User: The target is [ribosomal protein bS18]-alanine N-acetyltransferase from Pseudomonadota, or possibly one domain of it: MLKRKNTNINFLYDIYCSVKDNNEKKWGKAEFTEFIQKKHNIFILSEPNPVGYLKATITKDQMEIISFIIDKKFRKKGIGKALLNKVLVIAANKKVNSIFLEVSVENKIAINLYKKSNFLKVGERKNYYSRKDRKVNAYIMKLNFS

The starting design is an 88-residue minibinder: EVVVPKEDLKKVRKRLNKAILTGDPKKFVKVLREILKEYGVDDVDFLSEEEVEDLPGPILFFNKDKGELYVFFNDGDDIIFIVFSVEQ

Predicted structure:
């Protein structure tokens, strides 16, 4: 059954907002809607049930993973690996040359996942994230498809 | 809403996920049209493989508890929402 487009956007946005994370500020509905309507943007939900998502964008021949969230109740169950593997397959099929991302130096679980997927640390940004009364550095990590 | 036998929902989900992973929206539309016709939806002309070349990828959401598979995709004009559910 097909439904009106405005209802479809509201339903999808509610799903996006339902994925919990303490450190990520959710986009507003207008920004989220604009993102999912552009051909170079990628939004993937976890399966089964949407307890995680991944947002990415392709500019020229590079992909950037913008955000990658798994509800903390559902971490360490392979859901993050499955989402990352999906975006890696999409990137290869779209023939991008590389994927890059920023990740908090404190996020050891994500860093290890990226390393196991052949991402390499290629830089570091000082005081990139704000955490209440302190700043946290970010690693820049990159995967090349050469 | 497309009602399918209980054992078919996993097969439909697998076929659609495989098509999504190609990153090719034409392949996704082709597979979706085939599935719809297999389950008795004959009017699939609104799904043109040739018009979706530059569209964003589809989004799947599987509600395992309700036995429902939701498919969101942009057909060039609108975001379309299709539900595959288990017959009961």
């Amino acid at each position: 059954m097909l439904k009106r487009k405005n209802t479809n956007i509201n339903f999808l946005y509610d799903i996006y907002c339902s994925v919990k994370d303490n450190n990520e500020k959710k986009w507003g509905k207008a920004e989220f809607t604009e993102f999912i309507q552009k051909k170079h943007n990628i939004f993937i939900l976890s399966e089964p049930n949407p307890v995680g998502y991944l947002k990415a964008t392709i500019t020229k021949d590079q992909m950037e993973i913008i955000s990658f969230i798994i509800d903390k109740k559902f971490r360490k169950k392979g859901i993050g690996k499955a989402l990352l593997n999906k975006v890696l397959v999409i990137a290869a099929n779209k023939k991008v040359n590389s994927i890059f991302l920023e990740v908090s130096v404190e996020n050891k679980i994500a860093i290890n996942l990226y390393k196991k997927s052949n991402f390499l640390k290629v830089g570091e940004r000082k005081n990139y994230y704000s955490r209440k009364d302190r700043k946290v550095n970010a690693y820049i990590m990159k995967l090349n498809f050469s | 809403e497309v009602v399918v036998p209980k054992e078919d929902l996993k097969k439909v989900r697998k076929r659609l996920n495989k098509a999504i992973l190609t990153g090719d929206p034409k392949k996704f539309v082709k597979v979706l049209r085939e599935i719809l016709k297999e389950y008795g939806v004959d009017d699939v002309d609104f799904l043109s493989e040739e018009e979706v070349e530059d569209l964003p990828g589809p989004i799947l959401f599987f509600n395992k508890d309700k036995g429902e598979l939701y498919v969101f995709f942009n057909d060039g004009d609108d975001i379309i929402f299709i539900v595959f559910s288990v017959e009961q």

Where do they meet?

Reply: The binder's strands cover a hydrophobic patch that includes target Phe11, Leu12, Phe43 and Leu45. Its first helix reaches target Glu47, Lys86 and Asn93, and a loop runs beside target Pro48 and Asn49. All structures and binding effects here are computed, not measured. Each round makes a swap in the parent sequence, the best design so far.

User: Could you help me understand how Asn17His affects the binder's recognition of the target?

Reply: Recognition is predicted to suffer. Asn17, in the binder's first helix, hydrogen-bonds to target Glu47. The histidine cannot be placed with confidence, so losing that bond is only a possible explanation. Asn17 stays.

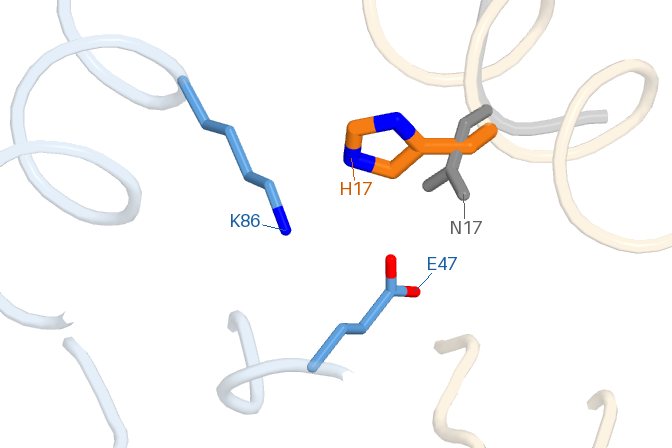
Asn17His beside target Glu47 and Lys86, with the old side chain gray, the new one orange and target residues blue. These views use one predicted model apiece and draw its polar contacts as dashes; some don't hold up in repeat predictions, and the text doesn't count them.

User: Does Gly57Phe tend to improve or spoil binding?

Reply: It tends to improve predicted binding, and it joins the parent sequence. The loop glycine has no stable contact, whereas phenylalanine rests against target Ile42 and Ile90. Covering these hydrophobic side chains probably outweighs losses elsewhere, including the backbone hydrogen bond from binder Ile79 to target Asn8.

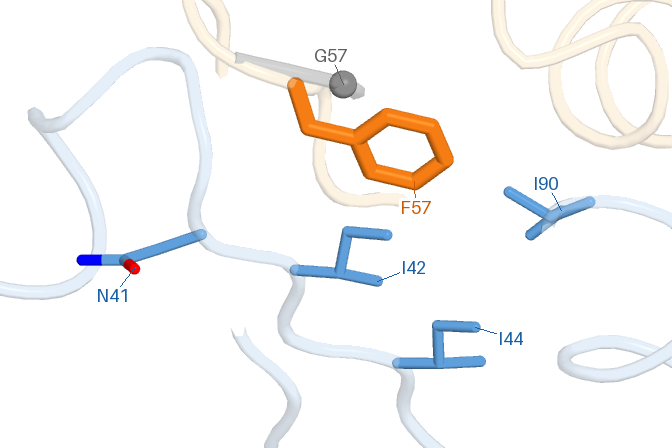
Gly57Phe with target Asn41, Ile42, Ile44 and Ile90.

User: Would Phe81Ser bind more weakly than the parent sequence, or more strongly?

Reply: More strongly, by prediction, so it is carried forward. In the fourth strand, a ring lying against target Asn8 gives way to a hydroxyl that hydrogen-bonds to it, plausibly a better partner for a polar amide. Binder Phe62 and Asp65 also gain hydrogen bonds to target Asn49.

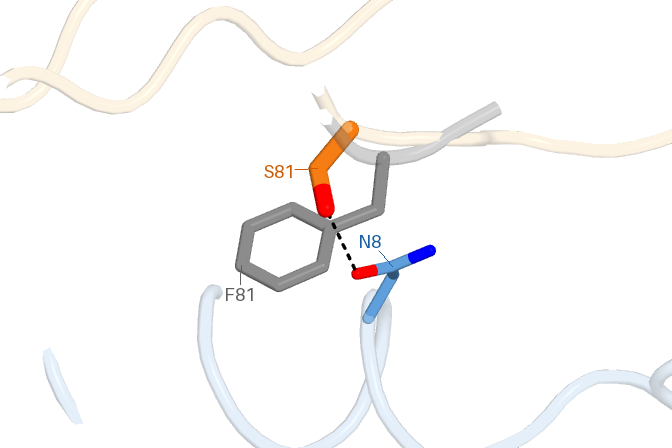
Phe81Ser with target Asn8.

User: Should I expect Leu21Arg to boost binding?

Reply: No, expect a steep decline. Leu21, in the first helix, touches target Lys86, Val89 and Ile90. Arginine keeps only Val89 and the backbone hydrogen bond to target Asn93. Lost packing and a positive charge near Lys86 may both hurt.

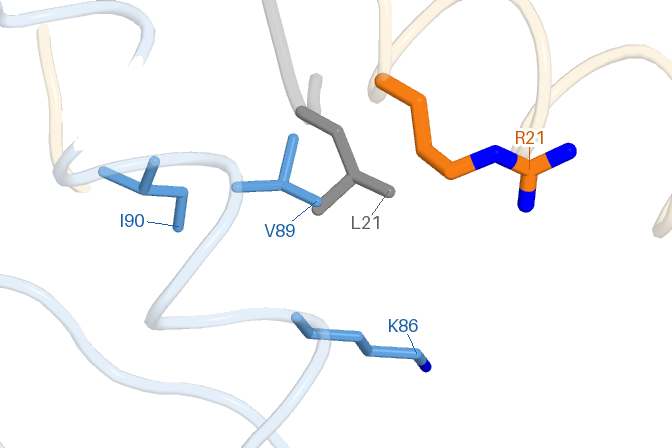
Leu21Arg with target Lys86, Val89 and Ile90.

User: Does Ile59Val lose affinity for the target?

Reply: No, predicted affinity is preserved, though without a gain Ile59 stays. From the second strand, isoleucine meets target Leu12, Ile36, Phe43 and Leu45. The shorter valine reaches all but Ile36, which suggests that this contact is dispensable.

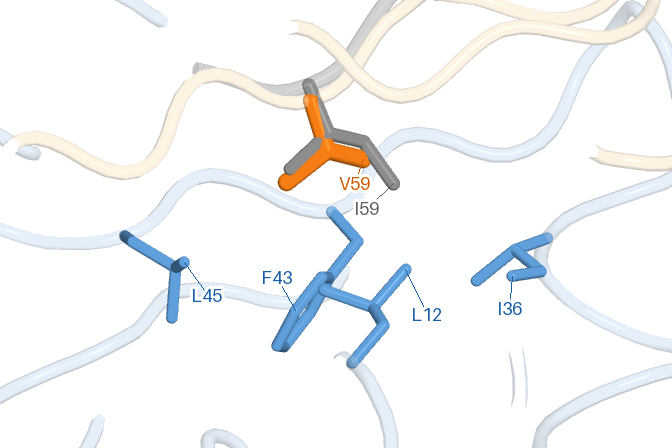
Ile59Val with target Leu12, Ile36, Phe43 and Leu45.

User: What does Ser81Glu do to recognition?

Reply: Modelled recognition suffers. Glutamate still hydrogen-bonds to target Asn8 and adds packing against it, so the contacts don't explain the decline. Its charge or length may be unwelcome, and Ser81 stays.

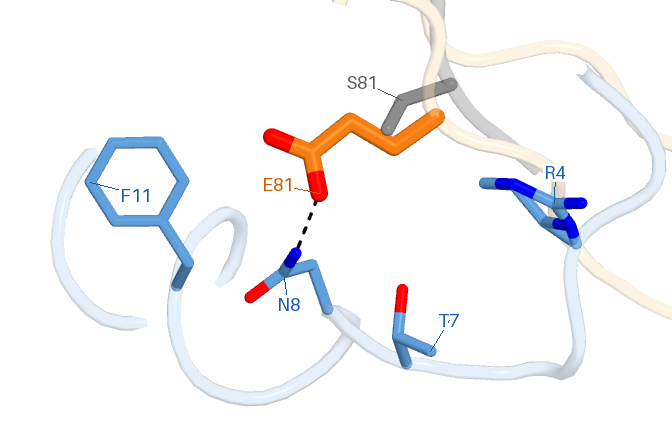
Ser81Glu with target Arg4, Thr7, Asn8 and Phe11.

User: Could you tell me whether Ile59Met improves or spoils binding?

Reply: It is predicted to spoil it badly. Methionine keeps target Leu12, Ile36 and Phe43 but loses Leu45. A flexible, unbranched chain may fit this patch less snugly than isoleucine does.

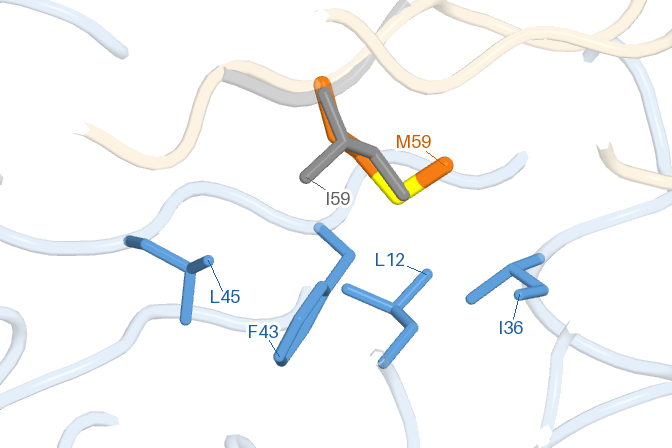
Ile59Met with target Leu12, Ile36, Phe43 and Leu45.

User: Would Tyr70Trp be weaker or stronger than the parent sequence?

Reply: Probably neither, as computed binding is roughly equal. Either ring at this third-strand position lies against target Phe11. The larger one finds no new partner, and Tyr70 is retained.

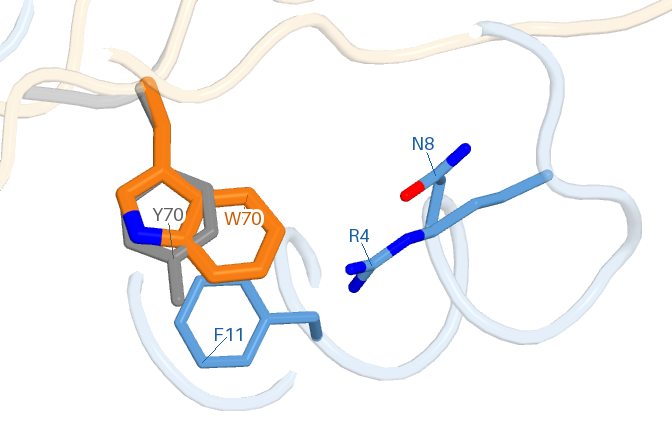
Tyr70Trp with target Arg4, Asn8 and Phe11.

User: Is a boost likely from Ile59Leu?

Reply: No, expect a large decline. Leucine loses target Ile36 and touches Leu12, Phe43 and Leu45, just as the tolerated valine does, so its partners alone can't explain this. Isoleucine and valine both branch at the beta carbon, unlike leucine and methionine. That shape favors strands and may be what this position needs.

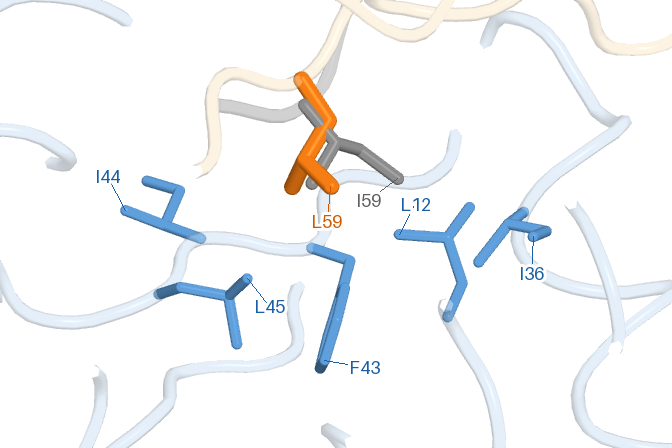
Ile59Leu with target Leu12, Ile36, Phe43 and Leu45.

User: Does Leu21Glu cost affinity?

Reply: No, modelled affinity holds about level, and the parent sequence keeps Leu21. Glutamate gives up target Val89 but retains Lys86, Ile90 and the backbone bond to Asn93. Arginine's trouble therefore seems to be its positive charge or its poorer fit, rather than polarity itself.

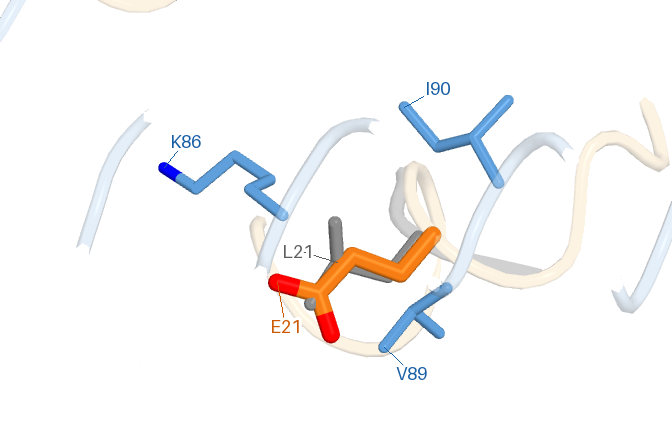
Leu21Glu with target Lys86, Val89 and Ile90.

User: How does Phe72Tyr affect recognition of the target?

Reply: Recognition suffers in the prediction. Phe72, in the third strand, touches target Asn8, Phe11 and Leu12. Tyrosine loses Phe11, and the hydrogen bonds from binder Phe62 and Asp65 to target Asn49 disappear. The added hydroxyl may shift how the binder sits, at a cost that new contacts with target Arg4 and Glu47 don't repay.

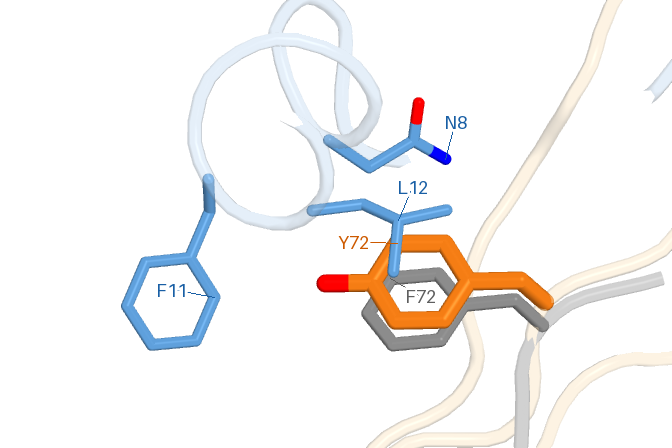
Phe72Tyr with target Asn8, Phe11 and Leu12.

User: Does Ile80Leu tend to help binding or spoil it?

Reply: It is predicted to help, and it enters the parent sequence. In the fourth strand, isoleucine only grazes target Asn8, while leucine settles against target Arg4, whose long side chain offers some nonpolar surface. Binder Asn17 also regains its hydrogen bond to target Glu47, lost in the Phe81Ser round. Either change could contribute.

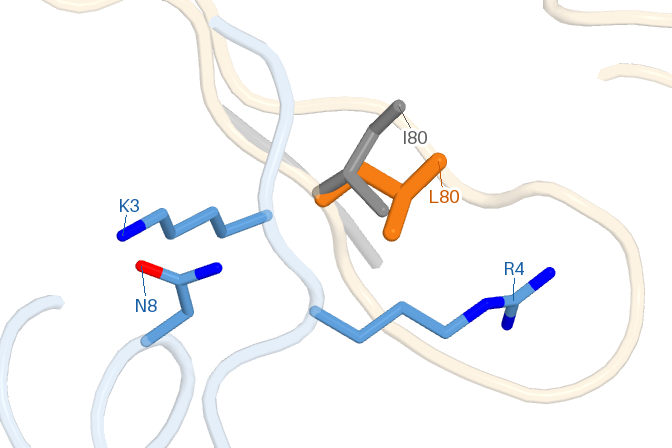
Ile80Leu with target Lys3, Arg4 and Asn8.

User: Would Lys64Pro make binding weaker or stronger?

Reply: Weaker, the predictions suggest. Both residues touch target Pro48 from a binder loop, but the backbone hydrogen bond to target Asn49 goes with the lysine. Proline has no amide hydrogen and restricts the backbone, either of which could break that bond.

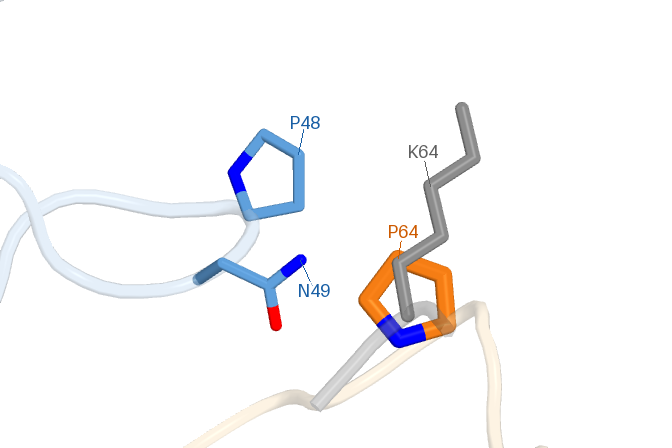
Lys64Pro with target Pro48 and Asn49.

User: Should I expect a boost from Phe57Ala?

Reply: No, a decline is expected. Alanine only brushes target Asn41, giving up the ring's contacts with Ile42 and Ile90. This suggests that the earlier gain comes from hydrophobic reach rather than from simply replacing glycine.

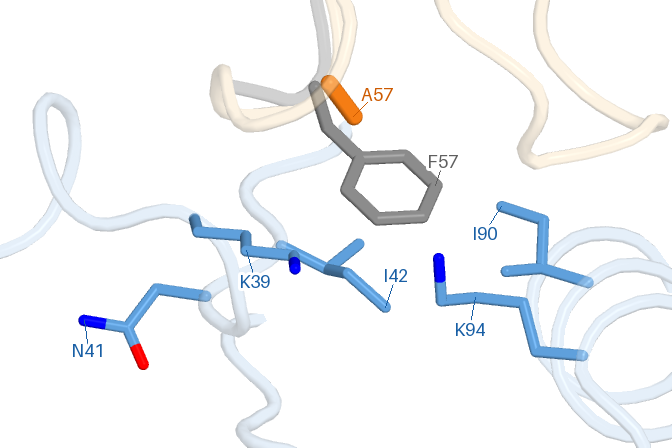
Phe57Ala with target Asn41, Ile42 and Ile90.

User: Does the Arg13His variant lose affinity?

Reply: Yes, predicted affinity is lost. Arg13, in the first helix, forms a salt bridge with target Glu47. Histidine still touches Glu47 and hydrogen-bonds to it, but being mostly uncharged, it probably cannot replace the ionic attraction.

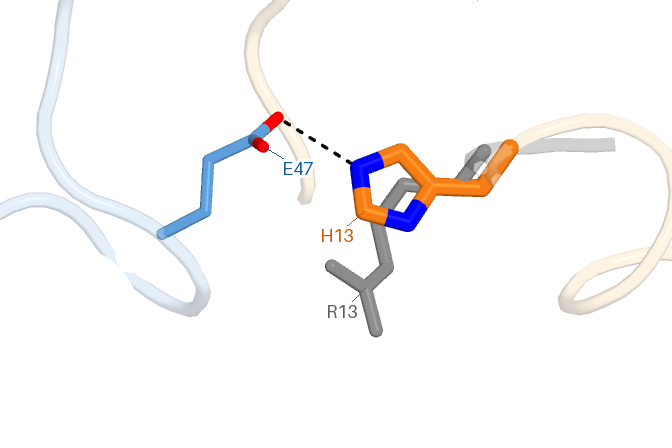
Arg13His with target Glu47.

User: What is the effect of Ser81Asp on recognition?

Reply: Computed recognition gets worse. Aspartate loses serine's hydrogen bond to target Asn8 and makes only a glancing contact with Lys5. Since phenylalanine and glutamate also trail serine, a small, neutral, polar side chain seems to suit this spot.

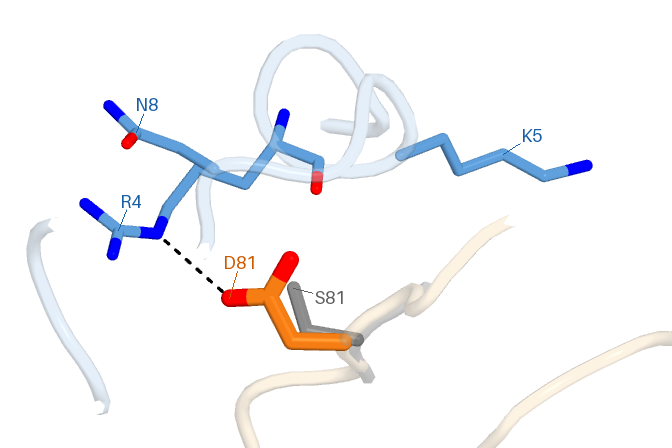
Ser81Asp with target Arg4, Lys5 and Asn8.

User: Which design comes out best overall?

Reply: The one carrying Gly57Phe, Ile80Leu and Phe81Ser. It is predicted to bind far better than the start, and its interface is modelled with confidence.

Its sequence is: EVVVPKEDLKKVRKRLNKAILTGDPKKFVKVLREILKEYGVDDVDFLSEEEVEDLPFPILFFNKDKGELYVFFNDGDDILSIVFSVEQ

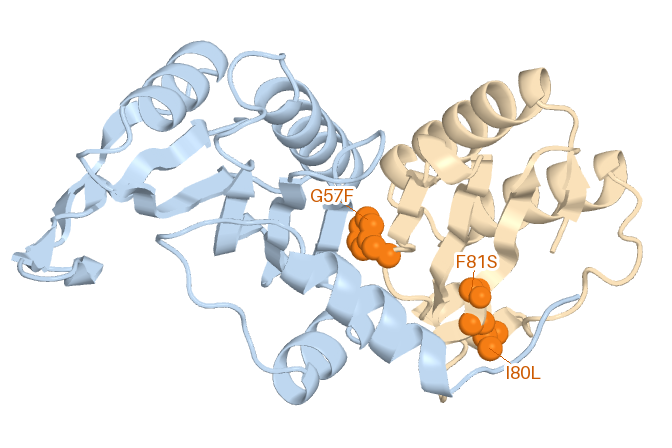
The final complex, with the target pale blue, the binder pale orange and the side chains that differ from the start as orange spheres.

User: What does this target want from a binder?

Reply: The predictions favor a hydrophobic center with a particular shape. That means a beta-branched isoleucine or valine at binder position 59 against target Leu12, Phe43 and Leu45, phenylalanine at 72 against target Phe11 and Leu12, and a large hydrophobic side chain at 57 to reach target Ile42 and Ile90. Binder Phe61 also sits in this center, though no round tests it, and position 70 accepts tyrosine or tryptophan.

Around the edge, they favor binder Arg13 and Asn17 facing target Glu47, Leu80 against target Arg4, and the small, neutral Ser81 hydrogen-bonding to target Asn8. Position 21 takes leucine or glutamate, and position 64 does better with a backbone able to bond to target Asn49.

They weigh most heavily against leucine or methionine at binder position 59 and arginine at 21. They also disfavor histidine at 13 or 17, glycine or alanine at 57, proline at 64, tyrosine at 72, and phenylalanine or an acidic residue at 81.